# Design review: a nanobody against a DUF1573 protein

The target was a bacterial DUF1573 domain-containing protein, possibly represented here by a single domain. Its site consisted of strands bearing aromatic and small hydrophobic side chains, together with loops carrying several charged residues.

Target sequence: MKTLLTIVLAALLAAPIQFDKTVHDFGEISTKAGKQTCTFTVTNDSDEDLSIFAVVPSCGCTDVVWPRETIAPGKTGKITATYSNDEGVGTFDKTLTVYTSAQKKPIILHLKGSVTKNAK

Starting nanobody (VHH, 115 residues): EVQLVESGGGLVQTGDSLRLSCAASGSTSRIYEMAWFRQAPGKQRELVARVNRNGSPYYADFAKVRFTISRDTAKQTVYLQMSSLRPEDTAVYYCAVFGPHGAYWGQGTQVTVSS

Folding the sequences together gives this model.
């Protein structure tokens, strides 16, 4: 019938950068499982070089590594985050605030999970 | 909120040195990184150097031989020592700070390098 809906949906997804995910859920993890690491992949969908200016974790319980060099149009970069898993039993939701050259508003990424004593 | 005051820019000749300063005031306890960026007319803003809370620096490739970033944590001031300046270094230089609440940018200081 009409392709306008497809075009509008594509336009809503046509941001200058795209992440593979903005939430990483570790699920249930053991107090004994040690550090938990995940990766967020950013794609530069713009026609200009992308710089990641800074990635600021919400607390010292999260280490973060990000690309220092610019990311050319059509290329990807990886932000790697490591949760310490030393806060004890309970749920957690840690954030990374990502400042980039692509937009004024930062992107917020999440590391979530549930820590238990009884997980394997 | 954070206020940033840049100084030290100016007109110089090829081969000269300049030292840029940027003092942060206000709610500075949440500053995670301090940095210098530059933007030439018609060009994208690009990183020059940044320094974290521990004083560890990172430099863009064009800057790592000729420029030195440093941070005085007691004064919440970041410096950029620029040596062997070239005409392609002509730009507005911006101080920036990054924290969990947001990013703050200075108004910029002009550096012009004549041949």
């Amino acid at each position: 019938m009409k392709t306008l809906l497809t075009i509008v949906l594509a336009a809503l997804l046509a941001a200058p950068i795209q992440f593979d995910k903005t939430v990483h859920d570790f699920g249930e993890i053991s107090t004994k499982a040690g550090k938990q690491t995940c990766t967020f992949t950013v794609t530069n969908d713009s026609d200009e070089d992308l710089s990641i200016f800074a990635v600021v974790p919400s607390c010292g319980c999260t280490d973060v590594v990000w690309p220092r060099e610019t990311i050319a149009p059509g290329k990807t970069g990886k932000i790697t985050a490591t949760y310490s898993n030393d806060e004890g039993v309970g749920t957690f939701d840690k954030t990374l605030t990502v400042y980039t050259s692509a937009q004024k508003k930062p992107i917020i990424l999440h590391l979530k999970g549930s820590v238990t004593k009884n997980a394997k | 909120e954070v206020q940033l005051v840049e100084s030290g820019g100016g007109l110089v000749q090829t081969g000269d040195s300049l030292r840029l300063s940027c003092a942060a005031s206000g709610s500075t306890s949440r500053i995670y990184e301090m940095a210098w960026f530059r933007q030439a007319p018609g060009k994208q803003r690009e990183l020059v150097a940044r320094v974290n809370r521990n004083g560890s620096p990172y430099y863009a490739d064009f800057a790592k031989v000729r420029f030195t970033i440093s941070r005085d944590t007691a004064k919440q001031t970041v410096y950029l020592q620029m040596s062997s300046l070239r005409p392609e270094d002509t730009a507005v230089y911006y101080c920036a700070v990054f924290g969990p609440h947001g990013a703050y940018w200075g108004q910029g200081t002009q550096v012009t390098v004549s041949s």

All structures and binding outcomes here were predicted by computation, and none was measured in an experiment. Numbering runs sequentially along each chain and follows no antibody scheme.

In the starting model, the binder's Phe98 in CDR3 rested against target Phe53, Ala54 and Tyr99, while framework Phe37 and Trp105 also met target Phe53. Binder Gly99 and Gly102 made backbone hydrogen bonds to target Tyr99. Tyr32 in CDR1 covered target Val56 and Pro57, and Arg50 and Tyr58 in CDR2 reached target Trp66 and Arg68, respectively.

## 1. Leucine in place of Phe98

Predicted affinity turned out lower with leucine in place of the binder's Phe98. The phenylalanine had contacted target Phe53, Ala54 and Tyr99, whereas this candidate could not be placed reliably. Leucine is hydrophobic too, so the flat ring probably mattered beside two aromatic target residues.

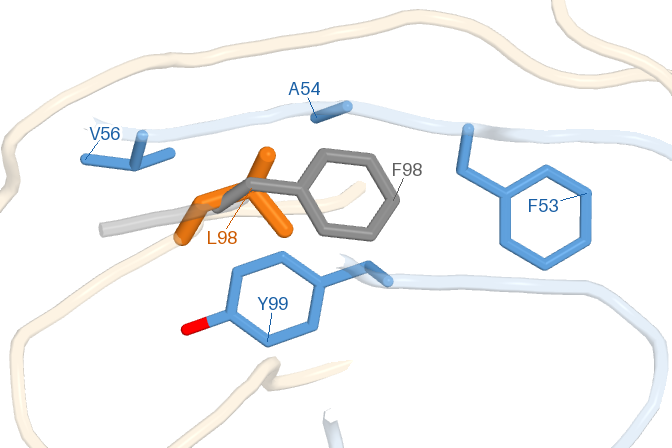
Leucine in place of Phe98 near target Phe53, Ala54, Val56 and Tyr99, with the old side chain gray, the new one orange and target residues blue. The close-ups each come from a single predicted structure, whose polar contacts are dashed; the text follows the consensus of the predictions, so the two can differ.

## 2. Valine in place of Phe98

With valine in place of the binder's Phe98, computed affinity moved downward from that of the starting design. No dependable binding arrangement emerged. A short, branched side chain presumably could not span target Phe53, Ala54 and Tyr99 as the ring had.

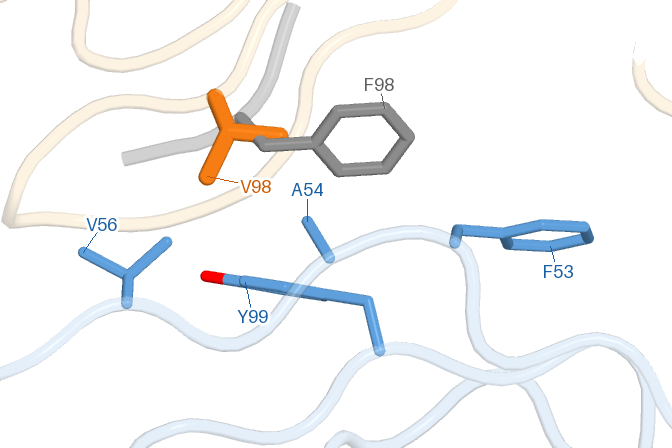
Valine in place of Phe98, overlaid on the earlier design's pose beside target Phe53, Ala54, Val56 and Tyr99.

## 3. Alanine in place of Gly102

Relative to the starting design, alanine in place of Gly102 in CDR3 raised predicted affinity, and it was carried forward. The backbone hydrogen bond to target Tyr99 survived, and binder Pro100 gained one to target Thr97. Alanine restricts the backbone more than glycine does, which may have steadied the loop against the target strand.

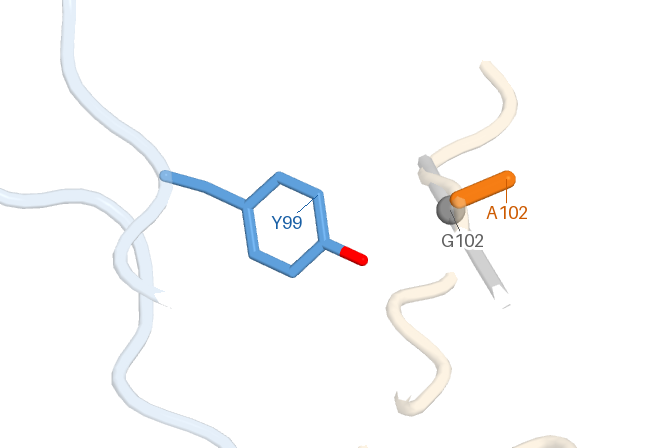
Alanine in place of Gly102, beside target Tyr99.

## 4. Tyrosine in place of Phe98

Modelled engagement of the target waned sharply with tyrosine in place of the binder's Phe98. Where phenylalanine had sat against target Phe53, Ala54 and Tyr99, the model now gave no trustworthy pose. The added hydroxyl may have lacked room or a hydrogen-bond partner.

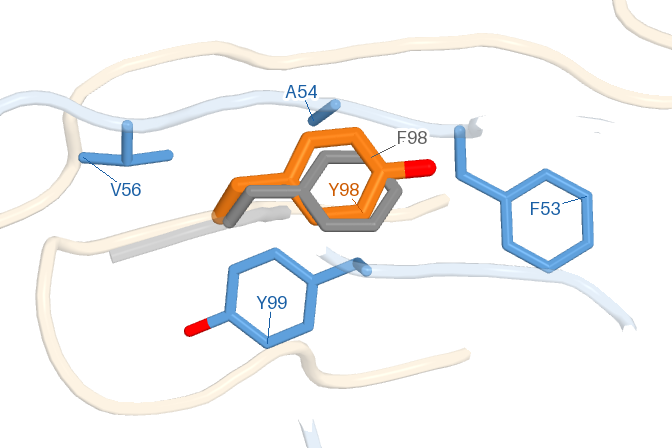
Tyrosine in place of Phe98, overlaid on the earlier design's pose beside target Phe53, Ala54, Val56 and Tyr99.

## 5. Valine in place of Pro100

By the model's reckoning, the candidate with valine in place of Pro100 in CDR3 was a stronger binder than the best design so far, and it was kept. The backbone bond to target Thr97 remained, while side-chain contact moved from target Val56 to Ser58. Valine suits extended backbones and has the amide hydrogen that proline lacks, so it plausibly fitted better alongside a strand.

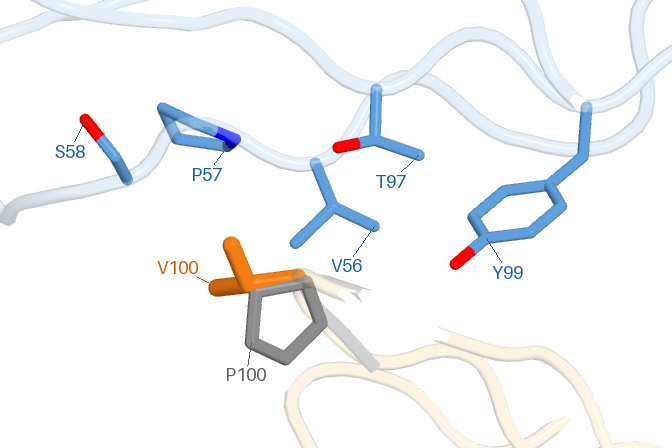
Valine in place of Pro100, with target Val56, Pro57, Ser58, Thr97 and Tyr99.

## 6. Alanine in place of Val100

The binder bearing alanine in place of Val100 was predicted to stick less well than the best design so far. It kept the backbone bond to target Thr97 but lost contact with target Ser58. A close approach of like charges, binder Arg50 and target Arg68, also disappeared without rescuing it. Valine therefore seemed to contribute through its bulk or branching.

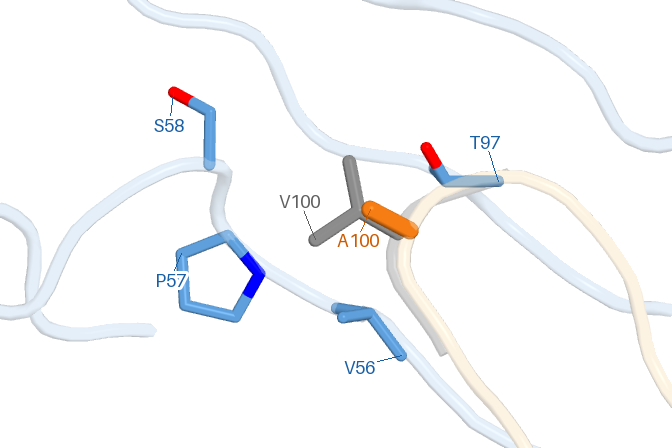
Alanine in place of Val100, with target Val56, Pro57, Ser58 and Thr97.

## 7. Leucine in place of Glu33

Computed affinity turned out higher with leucine in place of Glu33 in CDR1, and the replacement was retained. Both residues only grazed target Ala54 and Trp66, so direct packing did not explain the gain. Removing a charge beside these nonpolar residues may have helped, as may the loss of the close approach between binder Arg50 and target Arg68.

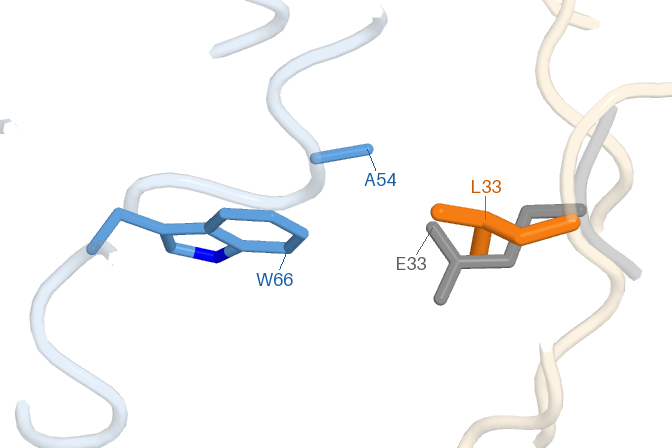
Leucine in place of Glu33, near target Ala54 and Trp66.

## 8. Tryptophan in place of Phe98

With tryptophan in place of the binder's Phe98, predicted affinity moved steeply downward. The larger ring still met target Phe53, Ala54 and Tyr99, but the binder shifted on the target. This suggested that the extra bulk could be accommodated only at the expense of the wider fit.

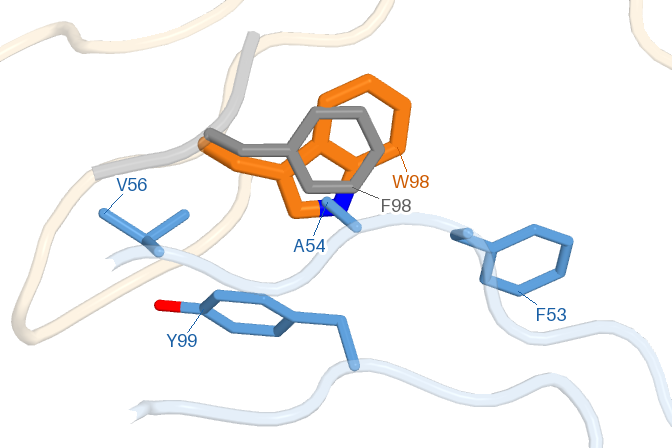
Tryptophan in place of Phe98, with target Phe53, Ala54, Val56 and Tyr99.

## 9. Glutamate in place of Tyr58, threonine in place of Gly99

Against the best design so far, glutamate in place of Tyr58 in CDR2 and threonine in place of Gly99 in CDR3 together raised predicted affinity. Both were carried forward. Glu58 only brushed target Arg68, against which the tyrosine had packed, though it offered a complementary charge. Thr99 preserved the backbone bond to target Tyr99.

In the framework, Arg45 gained a backbone hydrogen bond to target Ser51 and contact with target Phe53, and Leu47 reached target Arg68. Binder Val100 lost touch with target Ser58. The broader framework contact may have accounted for the gain, but neither replacement could be credited alone.

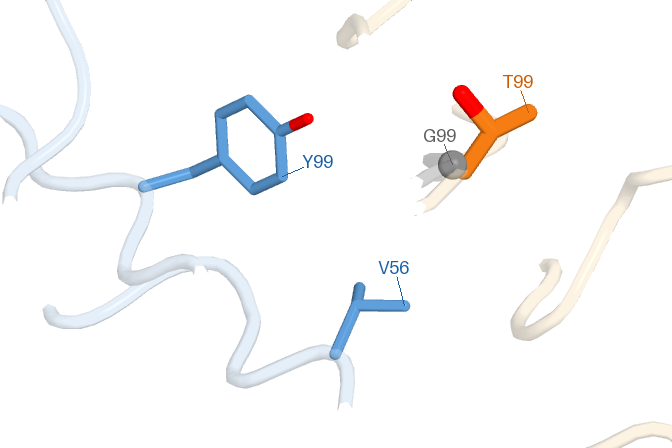
Threonine in place of Gly99, with target Val56 and Tyr99.

## 10. Tryptophan in place of Phe98, revisited

In the updated binder, modelled engagement waned greatly with tryptophan in place of Phe98. The ring kept the same three partners, and binder Val100 regained target Ser58. However, framework Gln44 lost target Asp49, and framework Arg45 lost target Ser51 and Phe53. The cost of the larger ring again appeared to fall elsewhere in the interface.

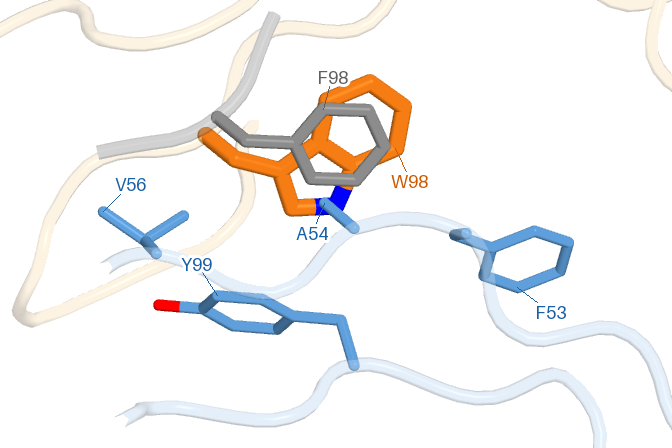
Tryptophan in place of Phe98, beside target Phe53, Ala54, Val56 and Tyr99.

## 11. Lysine in place of Leu33, phenylalanine in place of Val100

The model rated the binder with lysine in place of Leu33 and phenylalanine in place of Val100 far weaker than the best design so far. By then, Leu33 packed against target Ala54 and Trp66, while Val100 touched target Val56 and bonded through its backbone to target Thr97. The candidate had no reliable pose. A charge on a nonpolar patch, an oversized ring, or both could have been responsible.

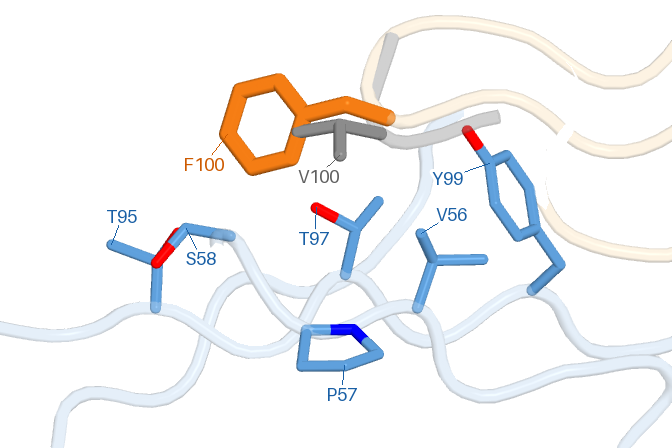
Phenylalanine in place of Val100, with target Val56, Pro57, Ser58, Thr95, Thr97 and Tyr99.

## 12. Leucine in place of Tyr32, tyrosine in place of Thr99

The binder bearing leucine in place of Tyr32 and tyrosine in place of Thr99 was expected to stick far worse than the best design so far. Leu32 made no consistent contact where the ring had covered target Val56 and Pro57. The binder's new tyrosine kept the backbone bond to target Tyr99. Lost CDR1 packing was a plausible cause, but its effect could not be separated from that of the added bulk in CDR3.

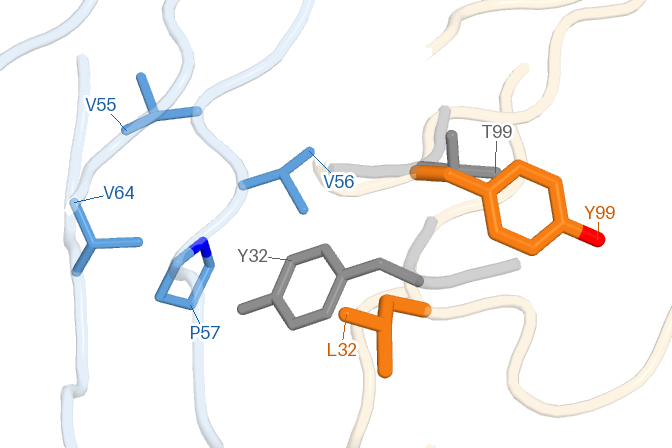
Leucine in place of Tyr32 and tyrosine in place of Thr99, with target Val55, Val56, Pro57 and Val64.

## 13. Valine in place of Thr99

Predicted affinity turned out lower with valine in place of the binder's Thr99. The backbone bond to target Tyr99 held, but binder Leu33 lost target Trp66, and binder Arg45 lost target Ser51 and Phe53. Valine resembles threonine in shape, so the hydroxyl may have mattered, although no direct contact showed how.

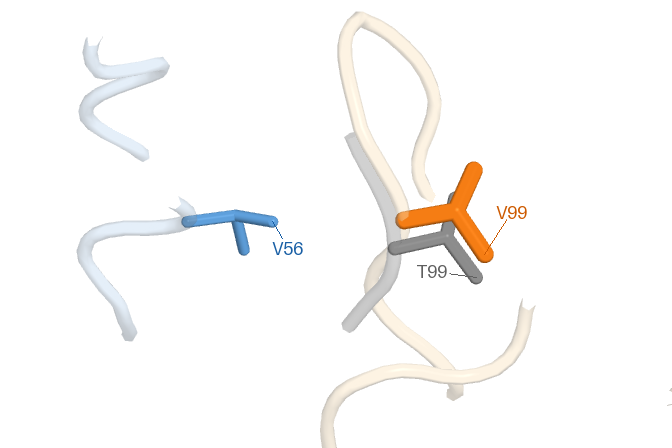
Valine in place of Thr99, near target Val56.

## 14. Serine in place of Met34, arginine in place of Asn52

With serine in place of Met34 in CDR1 and arginine in place of Asn52 in CDR2, computed affinity moved upward, and both were kept. Asn52 had made no lasting contact. Arg52 formed a salt bridge with target Asp63, hydrogen-bonded to the backbone of target Val64 and lay against target Trp66. Binder Gln44 also gained contact with target Ser101, and binder Arg50 a bond to the backbone of target Pro67.

Binder position 34 had no stable contact before or after. The long, positively charged arginine was thus the likelier contributor, though it was never tested alone.

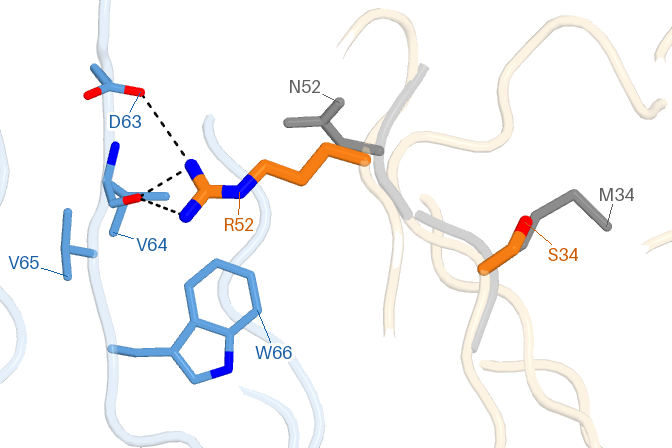
Arginine in place of Asn52 and serine in place of Met34, with target Asp63, Val64, Val65 and Trp66.

## 15. Aspartate in place of His101

Aspartate in place of His101 in CDR3 kept predicted affinity at about that of the best design so far, and it was not adopted. Either side chain only skimmed target Tyr99. Binder Val100 lost its contact with target Val56 and a backbone bond to target Tyr99, with no evident net cost.

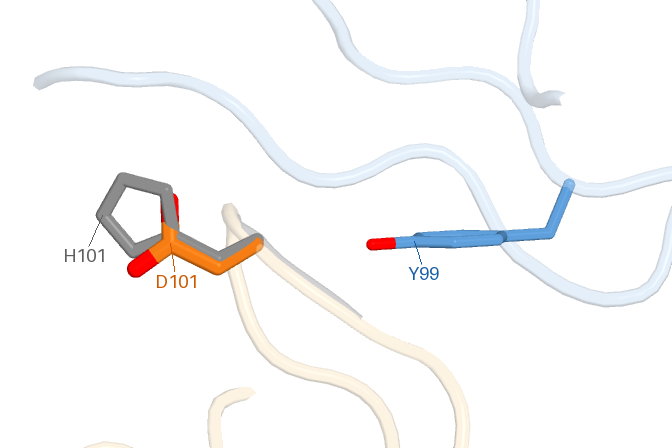
Aspartate in place of His101, beside target Tyr99.

## 16. Tyrosine in place of Phe98, revisited

With tyrosine in place of Phe98 in the updated binder, modelled engagement fell sharply. The ring still contacted target Phe53, Ala54 and Tyr99, and binder Glu58 now packed against target Arg68. Yet framework Gln44 lost target Ser101, and framework Arg45 lost target Ser51 and Phe53. Even one added hydroxyl seemed enough to disturb how the framework sat.

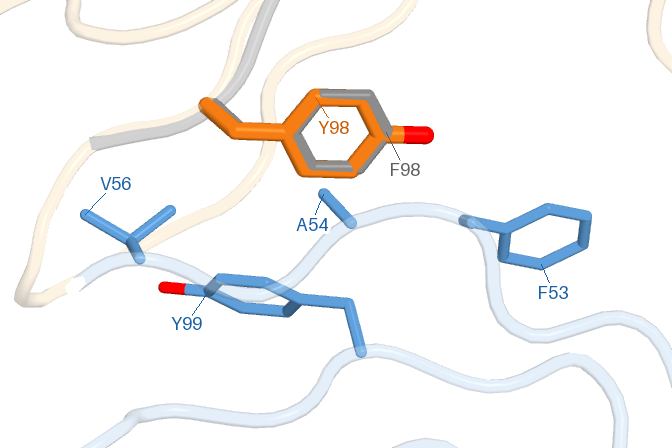
Tyrosine in place of Phe98, with target Phe53, Ala54, Val56 and Tyr99.

## 17. Glutamate in place of His101

By the model's reckoning, the binder with glutamate in place of His101 was about as good as the best design so far, so histidine stayed. Contact with target Tyr99 remained marginal. Together with the aspartate result, this suggested that the side chain here contributed little.

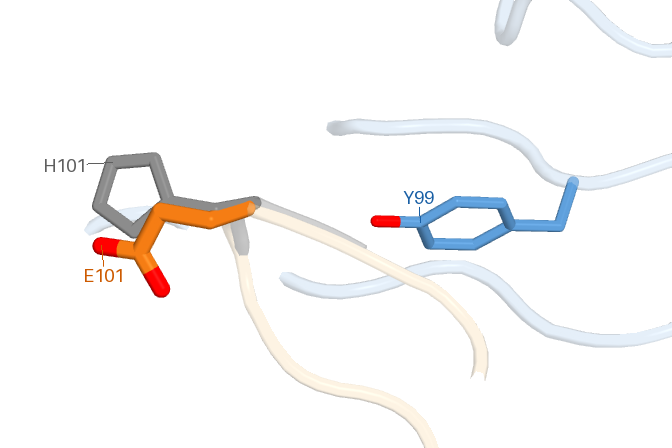
Glutamate in place of His101, beside target Tyr99.

## 18. Phenylalanine in place of Tyr32

The binder bearing phenylalanine in place of Tyr32 was predicted to stick about as well as the best design so far, and it was not carried forward. The ring retained target Val56 and Pro57 and added Trp66, while binder Gln44 traded target Ser101 for Glu48. The tyrosine hydroxyl appeared dispensable.

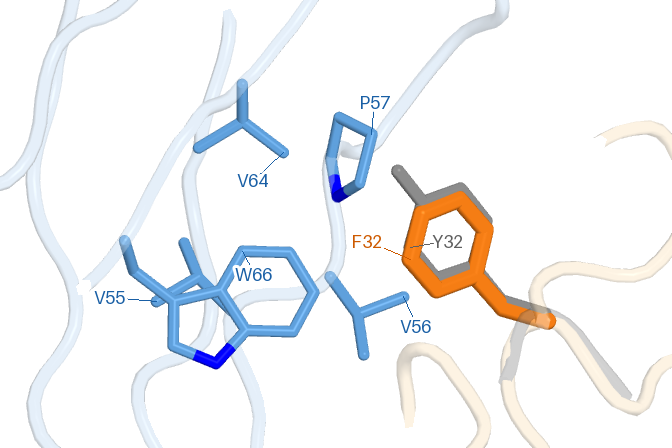
Phenylalanine in place of Tyr32, with target Val55, Val56, Pro57, Val64 and Trp66.

## 19. Valine in place of Arg50

Computed affinity turned out lower with valine in place of Arg50 in CDR2. Arginine had hydrogen-bonded to the backbone of target Trp66 and Pro67 and rested against target Trp66 and Arg68. Valine made no persistent contact, presumably because it was too short and its side chain could not donate hydrogen bonds. Binder Gln44 also lost its packing with target Asp49 and Ser101, as did binder Arg45 with target Phe53.

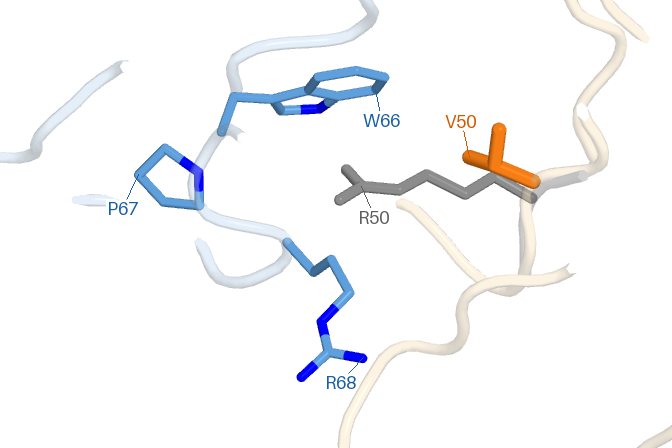
Valine in place of Arg50, with target Trp66, Pro67 and Arg68.

## The resulting design

Candidate 14 was the best overall, with far better predicted binding than the start and a confidently modelled interface. Its replacements were Leu33, Ser34, Arg52, Glu58, Thr99, Val100 and Ala102.

Final sequence: EVQLVESGGGLVQTGDSLRLSCAASGSTSRIYLSAWFRQAPGKQRELVARVRRNGSPEYADFAKVRFTISRDTAKQTVYLQMSSLRPEDTAVYYCAVFTVHAAYWGQGTQVTVSS

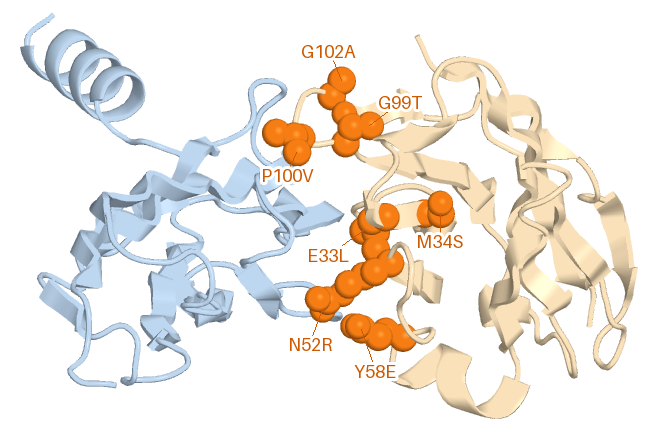
The whole final complex, with the target pale blue, the binder pale orange and side chains that differ from the start as orange spheres.

## What this target wants from a binder

The predictions most clearly favored phenylalanine at binder position 98, against target Phe53, Ala54 and Tyr99. Smaller aliphatic residues fared worse there, and tyrosine and tryptophan far worse. Nearby, CDR3 backbone bonds to target Thr97 and Tyr99 came from Thr99, Val100 and Ala102. Threonine was preferred to valine at binder position 99, valine to proline or alanine at 100, and alanine to glycine at 102. Position 101 tolerated either acidic residue.

In CDR1, the models accepted tyrosine or phenylalanine at 32, over target Val56 and Pro57, and preferred leucine to glutamate at 33, beside target Ala54 and Trp66. In CDR2, they favored arginine at 50 to reach the target backbone, and probably at 52 to pair with target Asp63. The separate value of binder Ser34 and Glu58 remained unknown.

The predictions argued against resizing binder Phe98, shortening Arg50 or Val100, and probably against a charge at 33. Several candidates with weaker predicted binding kept their local contacts while losing those of framework Arg45 with target Ser51 and Phe53, so the favored replacements were those that also left the framework seated.